Side-chain changes in a nanobody directed at a doublecortin domain

The starting design was a nanobody modelled against doublecortin domain-containing protein 2 isoform A from Neognathae. It sat with CDR1, CDR2 and the neighbouring framework around one target loop, while CDR3 reached an adjacent surface of strands and loops. The structures and binding effects described here are plausible, but all were computed and none was measured.

Target sequence: MTSAGTKGSWLSQPTVKSVLVYRNGDPFFPGRRIVINEKKVSNFEVFLKEVTGGVKAPFGAVRNIYTPRGGHRVRQLEELQSGEQYVAGGREAFKKLK

Starting nanobody: QVQLVESGGALVQPGGSLRLSCAASGFTVSKYLFRWYRQAPGKEREWVAGIIWSSGARSYEDSVKGRFTISRDDARNTVYLQMNSLKPEDTAVYYCAAGLLPRTKVNVRSDYWGQGTQVTVSS

In silico complex, binder last:
């Protein structure tokens, strides 16, 4: 972030992210790639709907997105990092594979 | 070096049965989760079934549950997919894939792939 006035490159660059989403506690599901285009995926609730359709988990609607190692809840689109893996869960707690 | 080779694909009538084989060479198979995928013309590749070699634990995609059985043979380093009650919608190229079991709960990718074997169910 150097010349805030030089412009437009940081303001005008829409973020397109790609994340791989697994099902909580399920090592067999190979993950589903979810593309996050800011124009189409405007908020976290829309993202949850996209993930629900993509992972088609037995628990139904995805209610939580967790970080893969620590199991921390992701609450905002801005927390998602492109190229990263996340875990989709319903109402149950984050499950570590043993 | 490492290689997965599928075989057993054929033309079969609806209601028929077929067994696919996936021979693994160059692997320490006990470290891997093996999966079958399939891809029909014009569709995305979809996961069908998986087996964790060491424990024998298995899982299936809903549309094949009760009809398909995944298994493995330690002596031959081979994974099988027994397909029963075949339907025209099962027509696809079937791929075997292997992924190294991660130390974390979420990270089982399919790192290695076979070339595929064609299954055609013709009504």
């Amino acid at each position: 972030m150097t010349s805030a006035g030089t412009k437009g490159s940081w303001l005008s660059q829409p973020t397109v992210k790609s994340v791989l989403v697994y099902r909580n506690g399920d090592p067999f599901f190979p993950g589903r790639r979810i593309v996050i285009n800011e124009k189409k995926v405007s908020n976290f609730e829309v993202f949850l709907k996209e993930v629900t359709g993509g992972v088609k988990a037995p628990f139904g609607a995805v209610r939580n997105i967790y970080t893969p190692r620590g199991g921390h809840r992701v609450r905002q689109l801005e927390e998602l990092q492109s190229g990263e893996q996340y875990v989709a869960g319903g109402r149950e707690a984050f499950k570590k594979l043993k | 070096q490492v290689q997965l080779v599928e075989s057993g694909g054929a033309l079969v009538q609806p209601g028929g049965s077929l067994r696919l084989s996936c021979a693994a060479s160059g692997f320490t198979v006990s470290k891997y989760l093996f999966r079958w995928y399939r891809q029909a013309p014009g569709k995305e590749r979809e996961w069908v079934a998986g087996i964790i070699w060491s424990s024998g634990a298995r899982s299936y995609e809903d549309s094949v549950k009760g009809r398909f059985t995944i298994s493995r043979d330690d002596a031959r380093n081979t994974v099988y997919l027994q397909m029963n009650s075949l339907k025209p919608e099962d027509t696809a190229v079937y791929y075997c894939a292997a992924g190294l079991l991660p130390r974390t709960k979420v990270n089982v990718r399919s790192d290695y792939w076979g070339q595929g074997t064609q299954v055609t169910v013709s009504s």

Residues are numbered sequentially along each chain, not by an antibody scheme. Binder L33, W47, I52 and S59 surrounded target F28, while binder R35, Y37 and W47 lay against target P30. R35 also hydrogen-bonded to the backbone of target P27 and F28. In CDR3, V106 rested on target P68 and V87, and N107 hydrogen-bonded to target Q85. Every change was made to the binder, starting from the best design so far, the incumbent.

The first variant, K105Q, replaced a lysine that lay against target F94 and K96. It ranked better and became the incumbent. The glutamine hydrogen-bonded to target N24 and the K95 backbone and contacted G25, V87 and L97, while binder V108 gained contact with target Y22. A neutral amide, able to donate and accept hydrogen bonds, probably suited this arrangement of the loop.

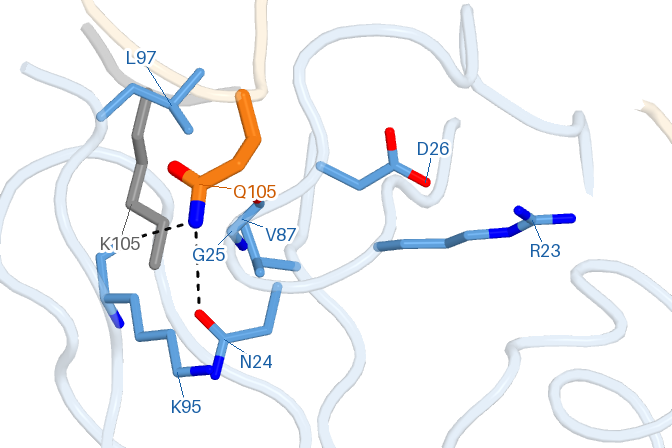
K105Q near target N24, K95 and L97, with the old side chain gray, the new one orange and target residues blue. In every panel, a dashed line is a polar contact in that particular model; a bond that most other predictions lack is treated as absent in the text.

L33V, A57R and S59G were then combined at positions facing target F28, which the leucine and serine pressed against and the alanine only grazed. Predicted affinity decreased. R57 hydrogen-bonded to the target G25 backbone and met P27 and F28, and V33 still reached F28, but G59 nearly lost it. Thinner packing around the ring may have outweighed the arginine's contacts.

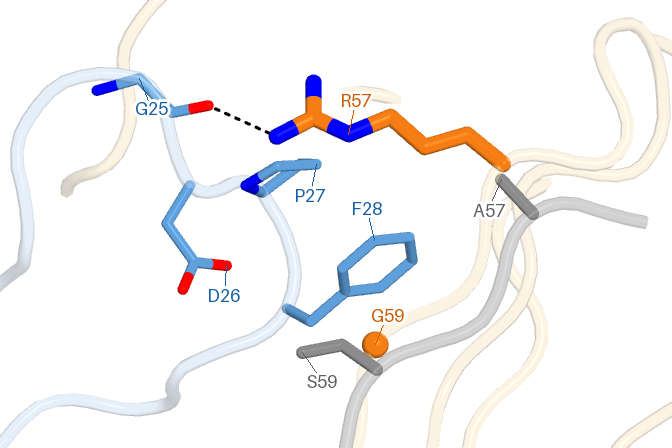
A57R and S59G beside target G25, D26, P27 and F28.

G50Y and A57L enlarged two small CDR2 residues that scarcely reached target F28. The variant ranked far worse and could not be placed reliably on the target. Crowding around F28 was a likely cause, although neither change was tested alone.

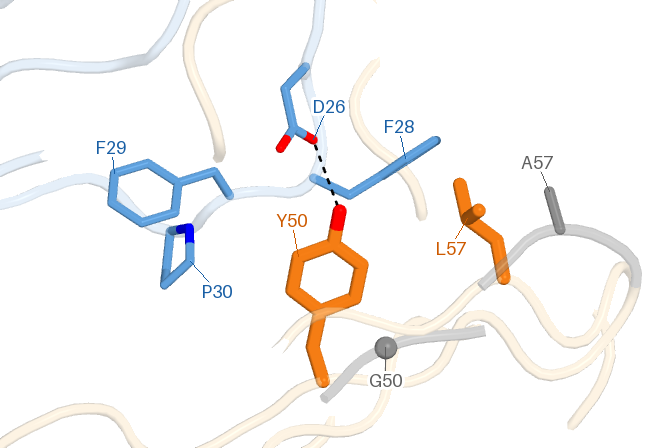
G50Y and A57L with target D26, F28, F29 and P30.

A57R was next made alone, replacing the alanine at the edge of target F28. It was predicted to be tolerated, without benefit, and was not kept. The arginine lay against F28, while binder N107 lost a backbone hydrogen bond to target Q85. This result pointed to L33V, S59G or both as the cause of the earlier decrease.

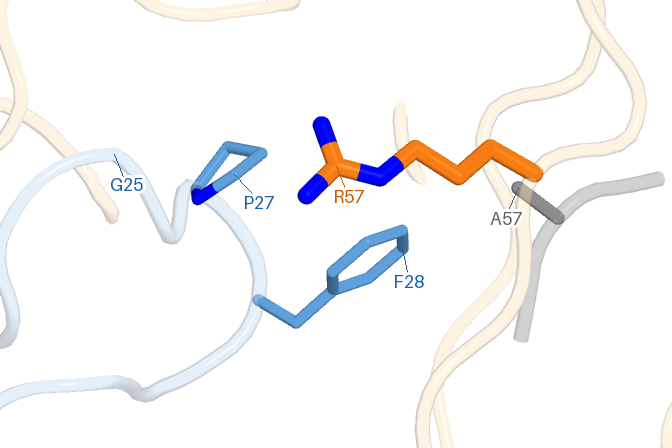
A57R alongside target G25, P27 and F28.

Another variant joined L33W, R58F and P102I. The leucine had rested on target F28, the arginine had brushed it, and the proline had skirted target P27 and L97. Predicted affinity fell sharply, and no dependable binding geometry emerged. Tryptophan may have been too bulky beside F28, but the other changes could also have contributed.

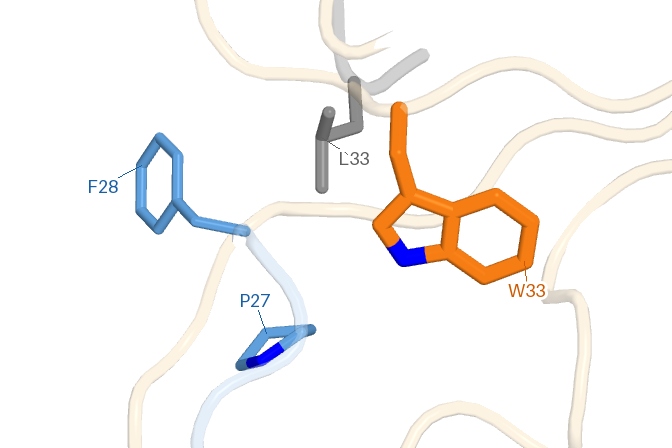
L33W next to target P27 and F28.

P102E alone replaced the same CDR3 proline, with its marginal contacts to target P27 and L97. It ranked worse, and its placement was uncertain. With the rest of CDR3 as it stood, the rigid proline may have helped to hold the loop's shape.

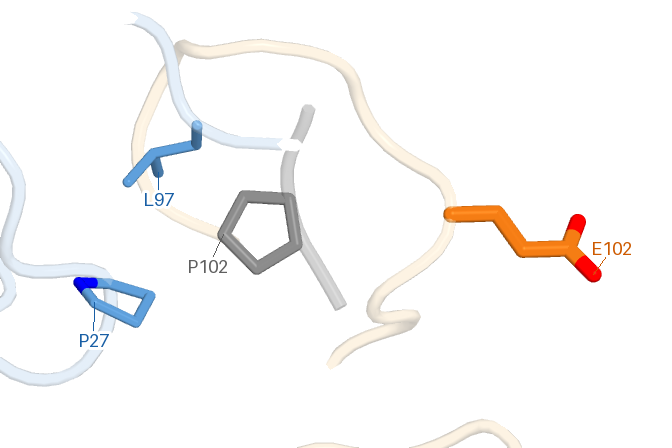
P102E laid onto the incumbent's pose, with target P27 and L97.

T104G removed a side chain that only grazed target L97. The ranking hardly moved, and the incumbent stayed. The binder shifted, with Q105 losing its hydrogen bonds while V106 gained target V87 and L97 and N107 gained target Y22. These gains and losses apparently balanced.

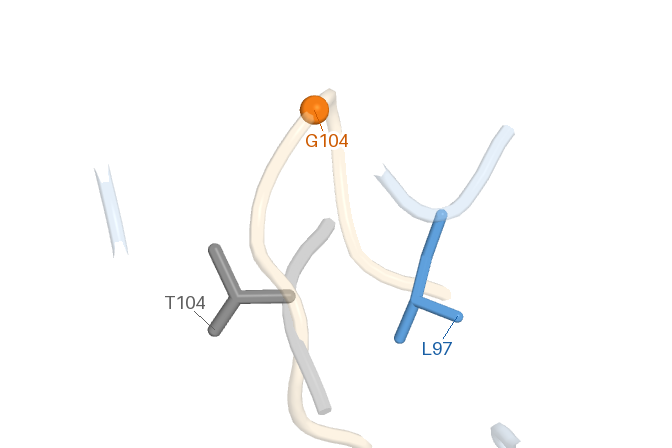
T104G near target L97, with the old binder laid onto the new pose.

Q105E put a carboxylate in place of the amide that bonded to target N24 and the K95 backbone. The change was predicted to be damaging. In a shifted pose, the glutamate formed a salt bridge with target R69, but the glutamine's contacts disappeared, as did CDR3 contacts with target Q85. The charge pair probably could not repay those losses.

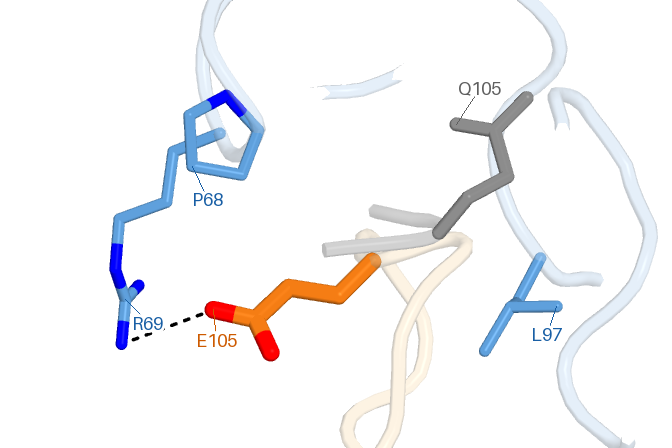
Q105E with target P68, R69 and L97, the old binder laid onto the new pose.

R58T and Q105I altered the arginine at the margin of target F28 and the same hydrogen-bonding glutamine. The pair ranked worse. T58 remained peripheral, and I105 nestled among target Y22, N24, D26, V87 and L97 without hydrogen bonds. Nonpolar packing may have been a poor substitute in this partly polar site, though the changes were not separated.

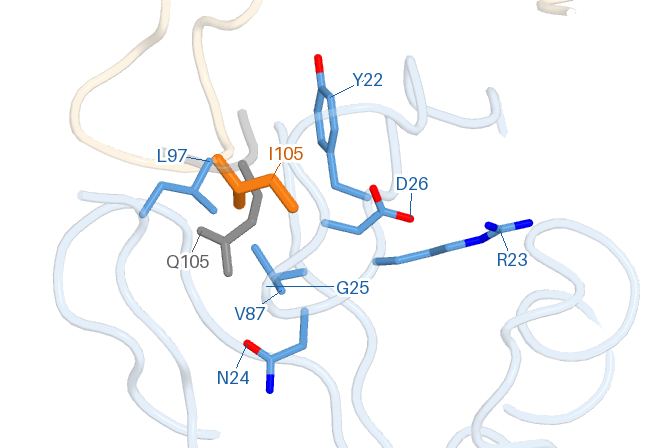
Q105I among target Y22, N24, D26, V87 and L97.

T104V exchanged the threonine bordering target L97 for a nonpolar residue of similar shape. Predicted affinity was essentially unchanged, and the valine was not retained. It made only glancing contact with target R69 and L97, while binder P102 settled against L97. The threonine hydroxyl thus seemed to contribute little.

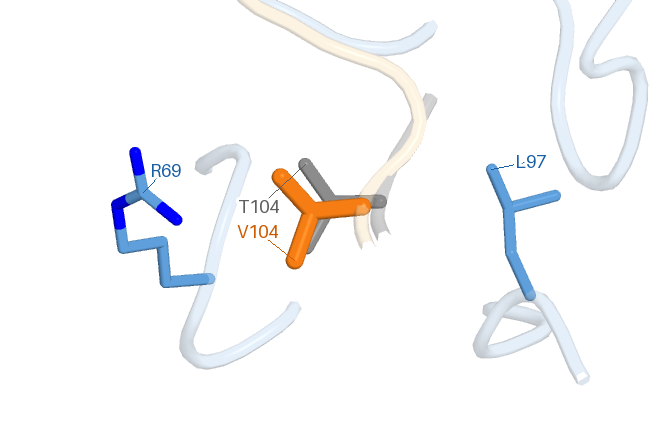
T104V with target R69 and L97.

S59R, R103Y and T104W replaced the serine against target F28 and two CDR3 residues at the fringe of target L97. Together they were predicted to be damaging. No reliable complex was obtained, so contacts could not explain the result, although the added bulk may have been hard to accommodate.

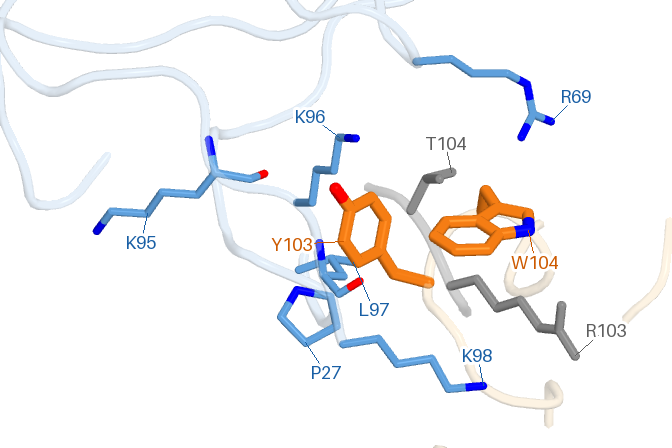
R103Y and T104W laid onto the incumbent's pose, near target R69 and K95 to K98.

R35L replaced the CDR1 arginine that hydrogen-bonded to the backbone of target P27 and F28. This single change ranked far worse and left the binder without a well-defined position. A leucine side chain cannot donate hydrogen bonds, which suggested that the arginine's hold on the target backbone anchored the interface.

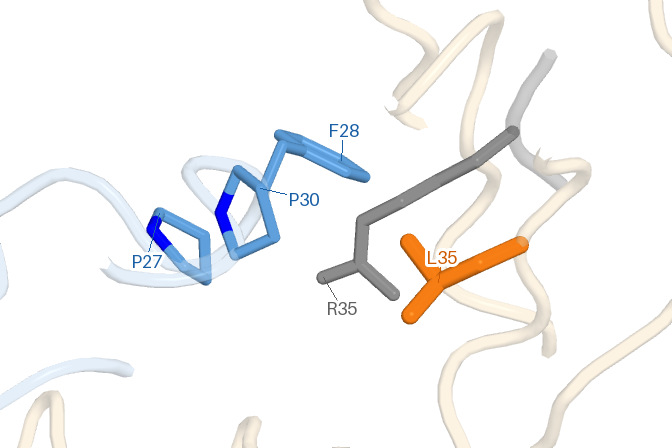
R35L facing target P27, F28 and P30.

P102E, T104G and Q105K were then made together. The proline and threonine had lightly touched target L97, and the glutamine had bonded to target N24 and the K95 backbone. Predicted affinity increased greatly, and this variant became the incumbent. The pose shifted so that G104 and the restored K105 formed main-chain hydrogen bonds with the backbone of target L97. Binder V106 gained target V87 and F94, and N107 gained target Y22, both giving up Q85.

Individually, P102E had ranked worse, T104G had been neutral, and lysine had ranked below glutamine at position 105. The benefit therefore appeared cooperative, perhaps because losing the proline and gaining a glycine together freed CDR3 to lie along the target backbone.

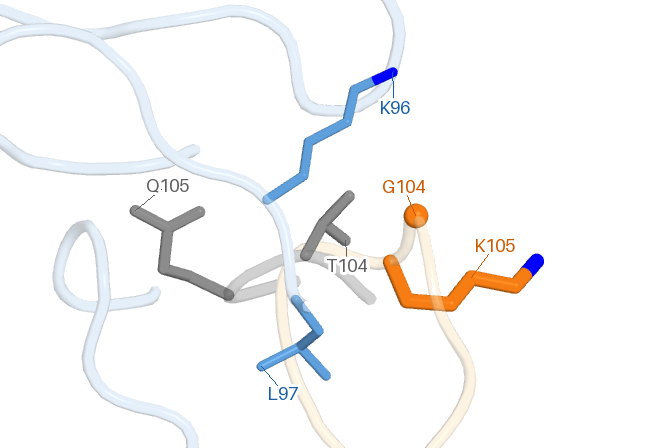
Q105K and T104G by target K96 and L97, with the old binder laid onto the new pose.

On this background, I52L and S59E altered two residues lying against target F28, and G104R replaced the glycine paired with target L97. The variant ranked far worse, with no trustworthy model of its contacts. A charge beside the aromatic ring, altered branching at position 52 or lost backbone freedom could each have been responsible.

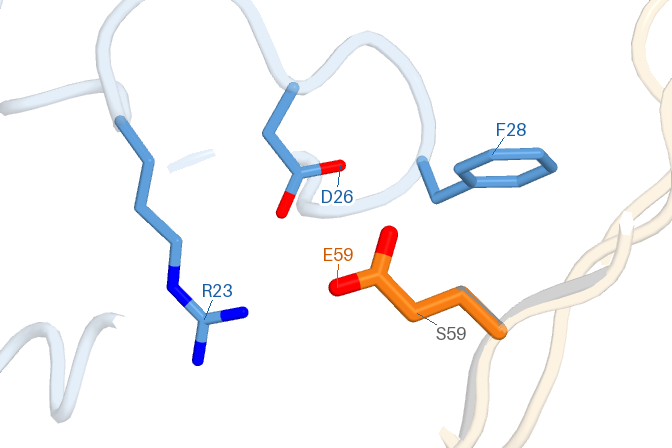
S59E laid onto the incumbent's pose, with target R23, D26 and F28.

K105I and V106L changed the lysine whose backbone bonded to target L97 and the valine seated among target Y22, P68, V87 and F94. The pair was predicted to be severely damaging, and its binding mode was unresolved. Leucine may have overfilled the valine's pocket, or the branched isoleucine may have disturbed the loop.

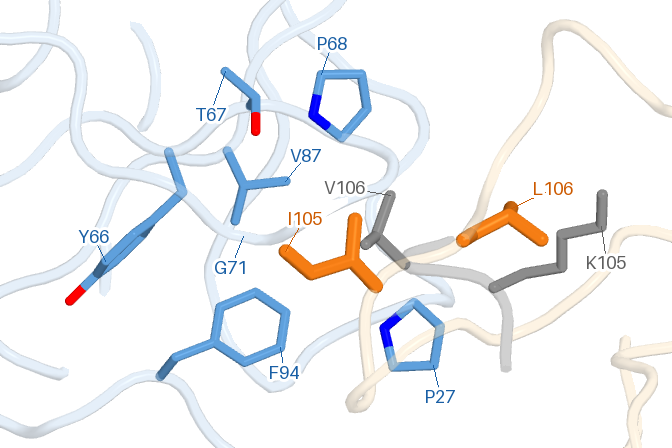
V106L and K105I near target Y66, P68, V87 and F94.

R58T was also paired with S110D. The arginine barely reached target F28, and the serine had no persistent target contact. The variant ranked better and became the incumbent. T58 stayed marginal and D110 made no steady contact, so the interface offered no explanation, and neither change could be credited alone.

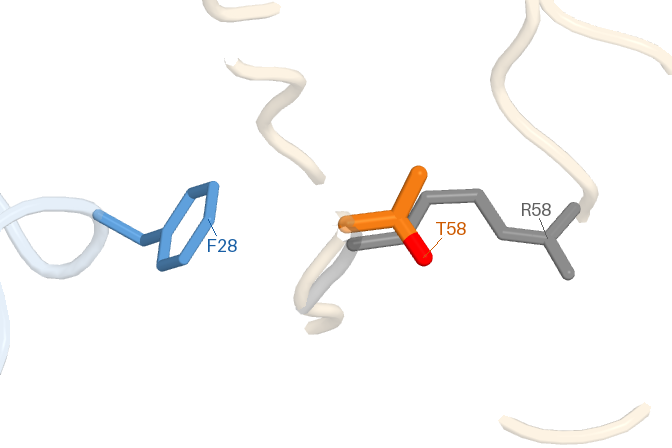
R58T near target F28.

This design was the best overall and ranked far better than the start, from which it differed by R58T, P102E, T104G and S110D. Its interface was predicted with confidence.

Final nanobody: QVQLVESGGALVQPGGSLRLSCAASGFTVSKYLFRWYRQAPGKEREWVAGIIWSSGATSYEDSVKGRFTISRDDARNTVYLQMNSLKPEDTAVYYCAAGLLERGKVNVRDDYWGQGTQVTVSS

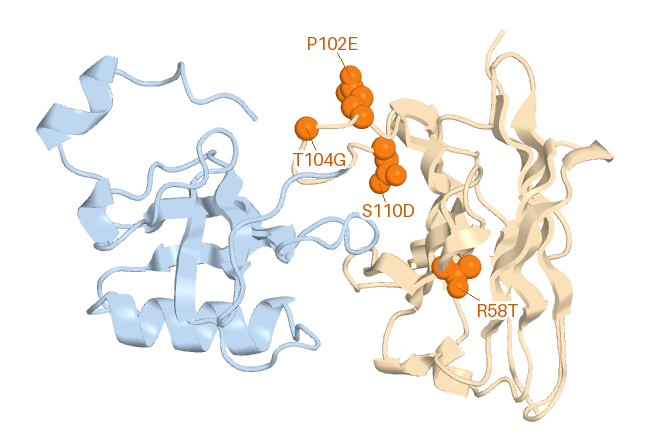
The whole final complex, with the target pale blue, the binder pale orange and side chains that differ from the start as orange spheres.

The predictions favored a binder that held two neighbouring patches. At the target loop from P27 to P30, they favored an arginine at binder position 35 to bond to the backbone, aromatic Y37 and W47 against target P30, and a close fit around target F28 from L33, W47, I52 and a small S59. At the second patch, they favored a compact hydrophobic V106 among target Y22, P68, V87 and F94, with binder N107 bonding to the backbone of target D26 and F29. They also favored main-chain pairing of binder positions 104 and 105 with target L97, obtained when E102, G104 and K105 occurred together.

The predictions argued against removing the hydrogen-bond donor at binder position 35, and against combinations that placed bulky residues at 33 or 50, a charge at 59 or a larger side chain at 106. A new salt bridge or extra packing did not by itself raise predicted affinity, and the largest gain came from CDR3 changes that were favored only in combination.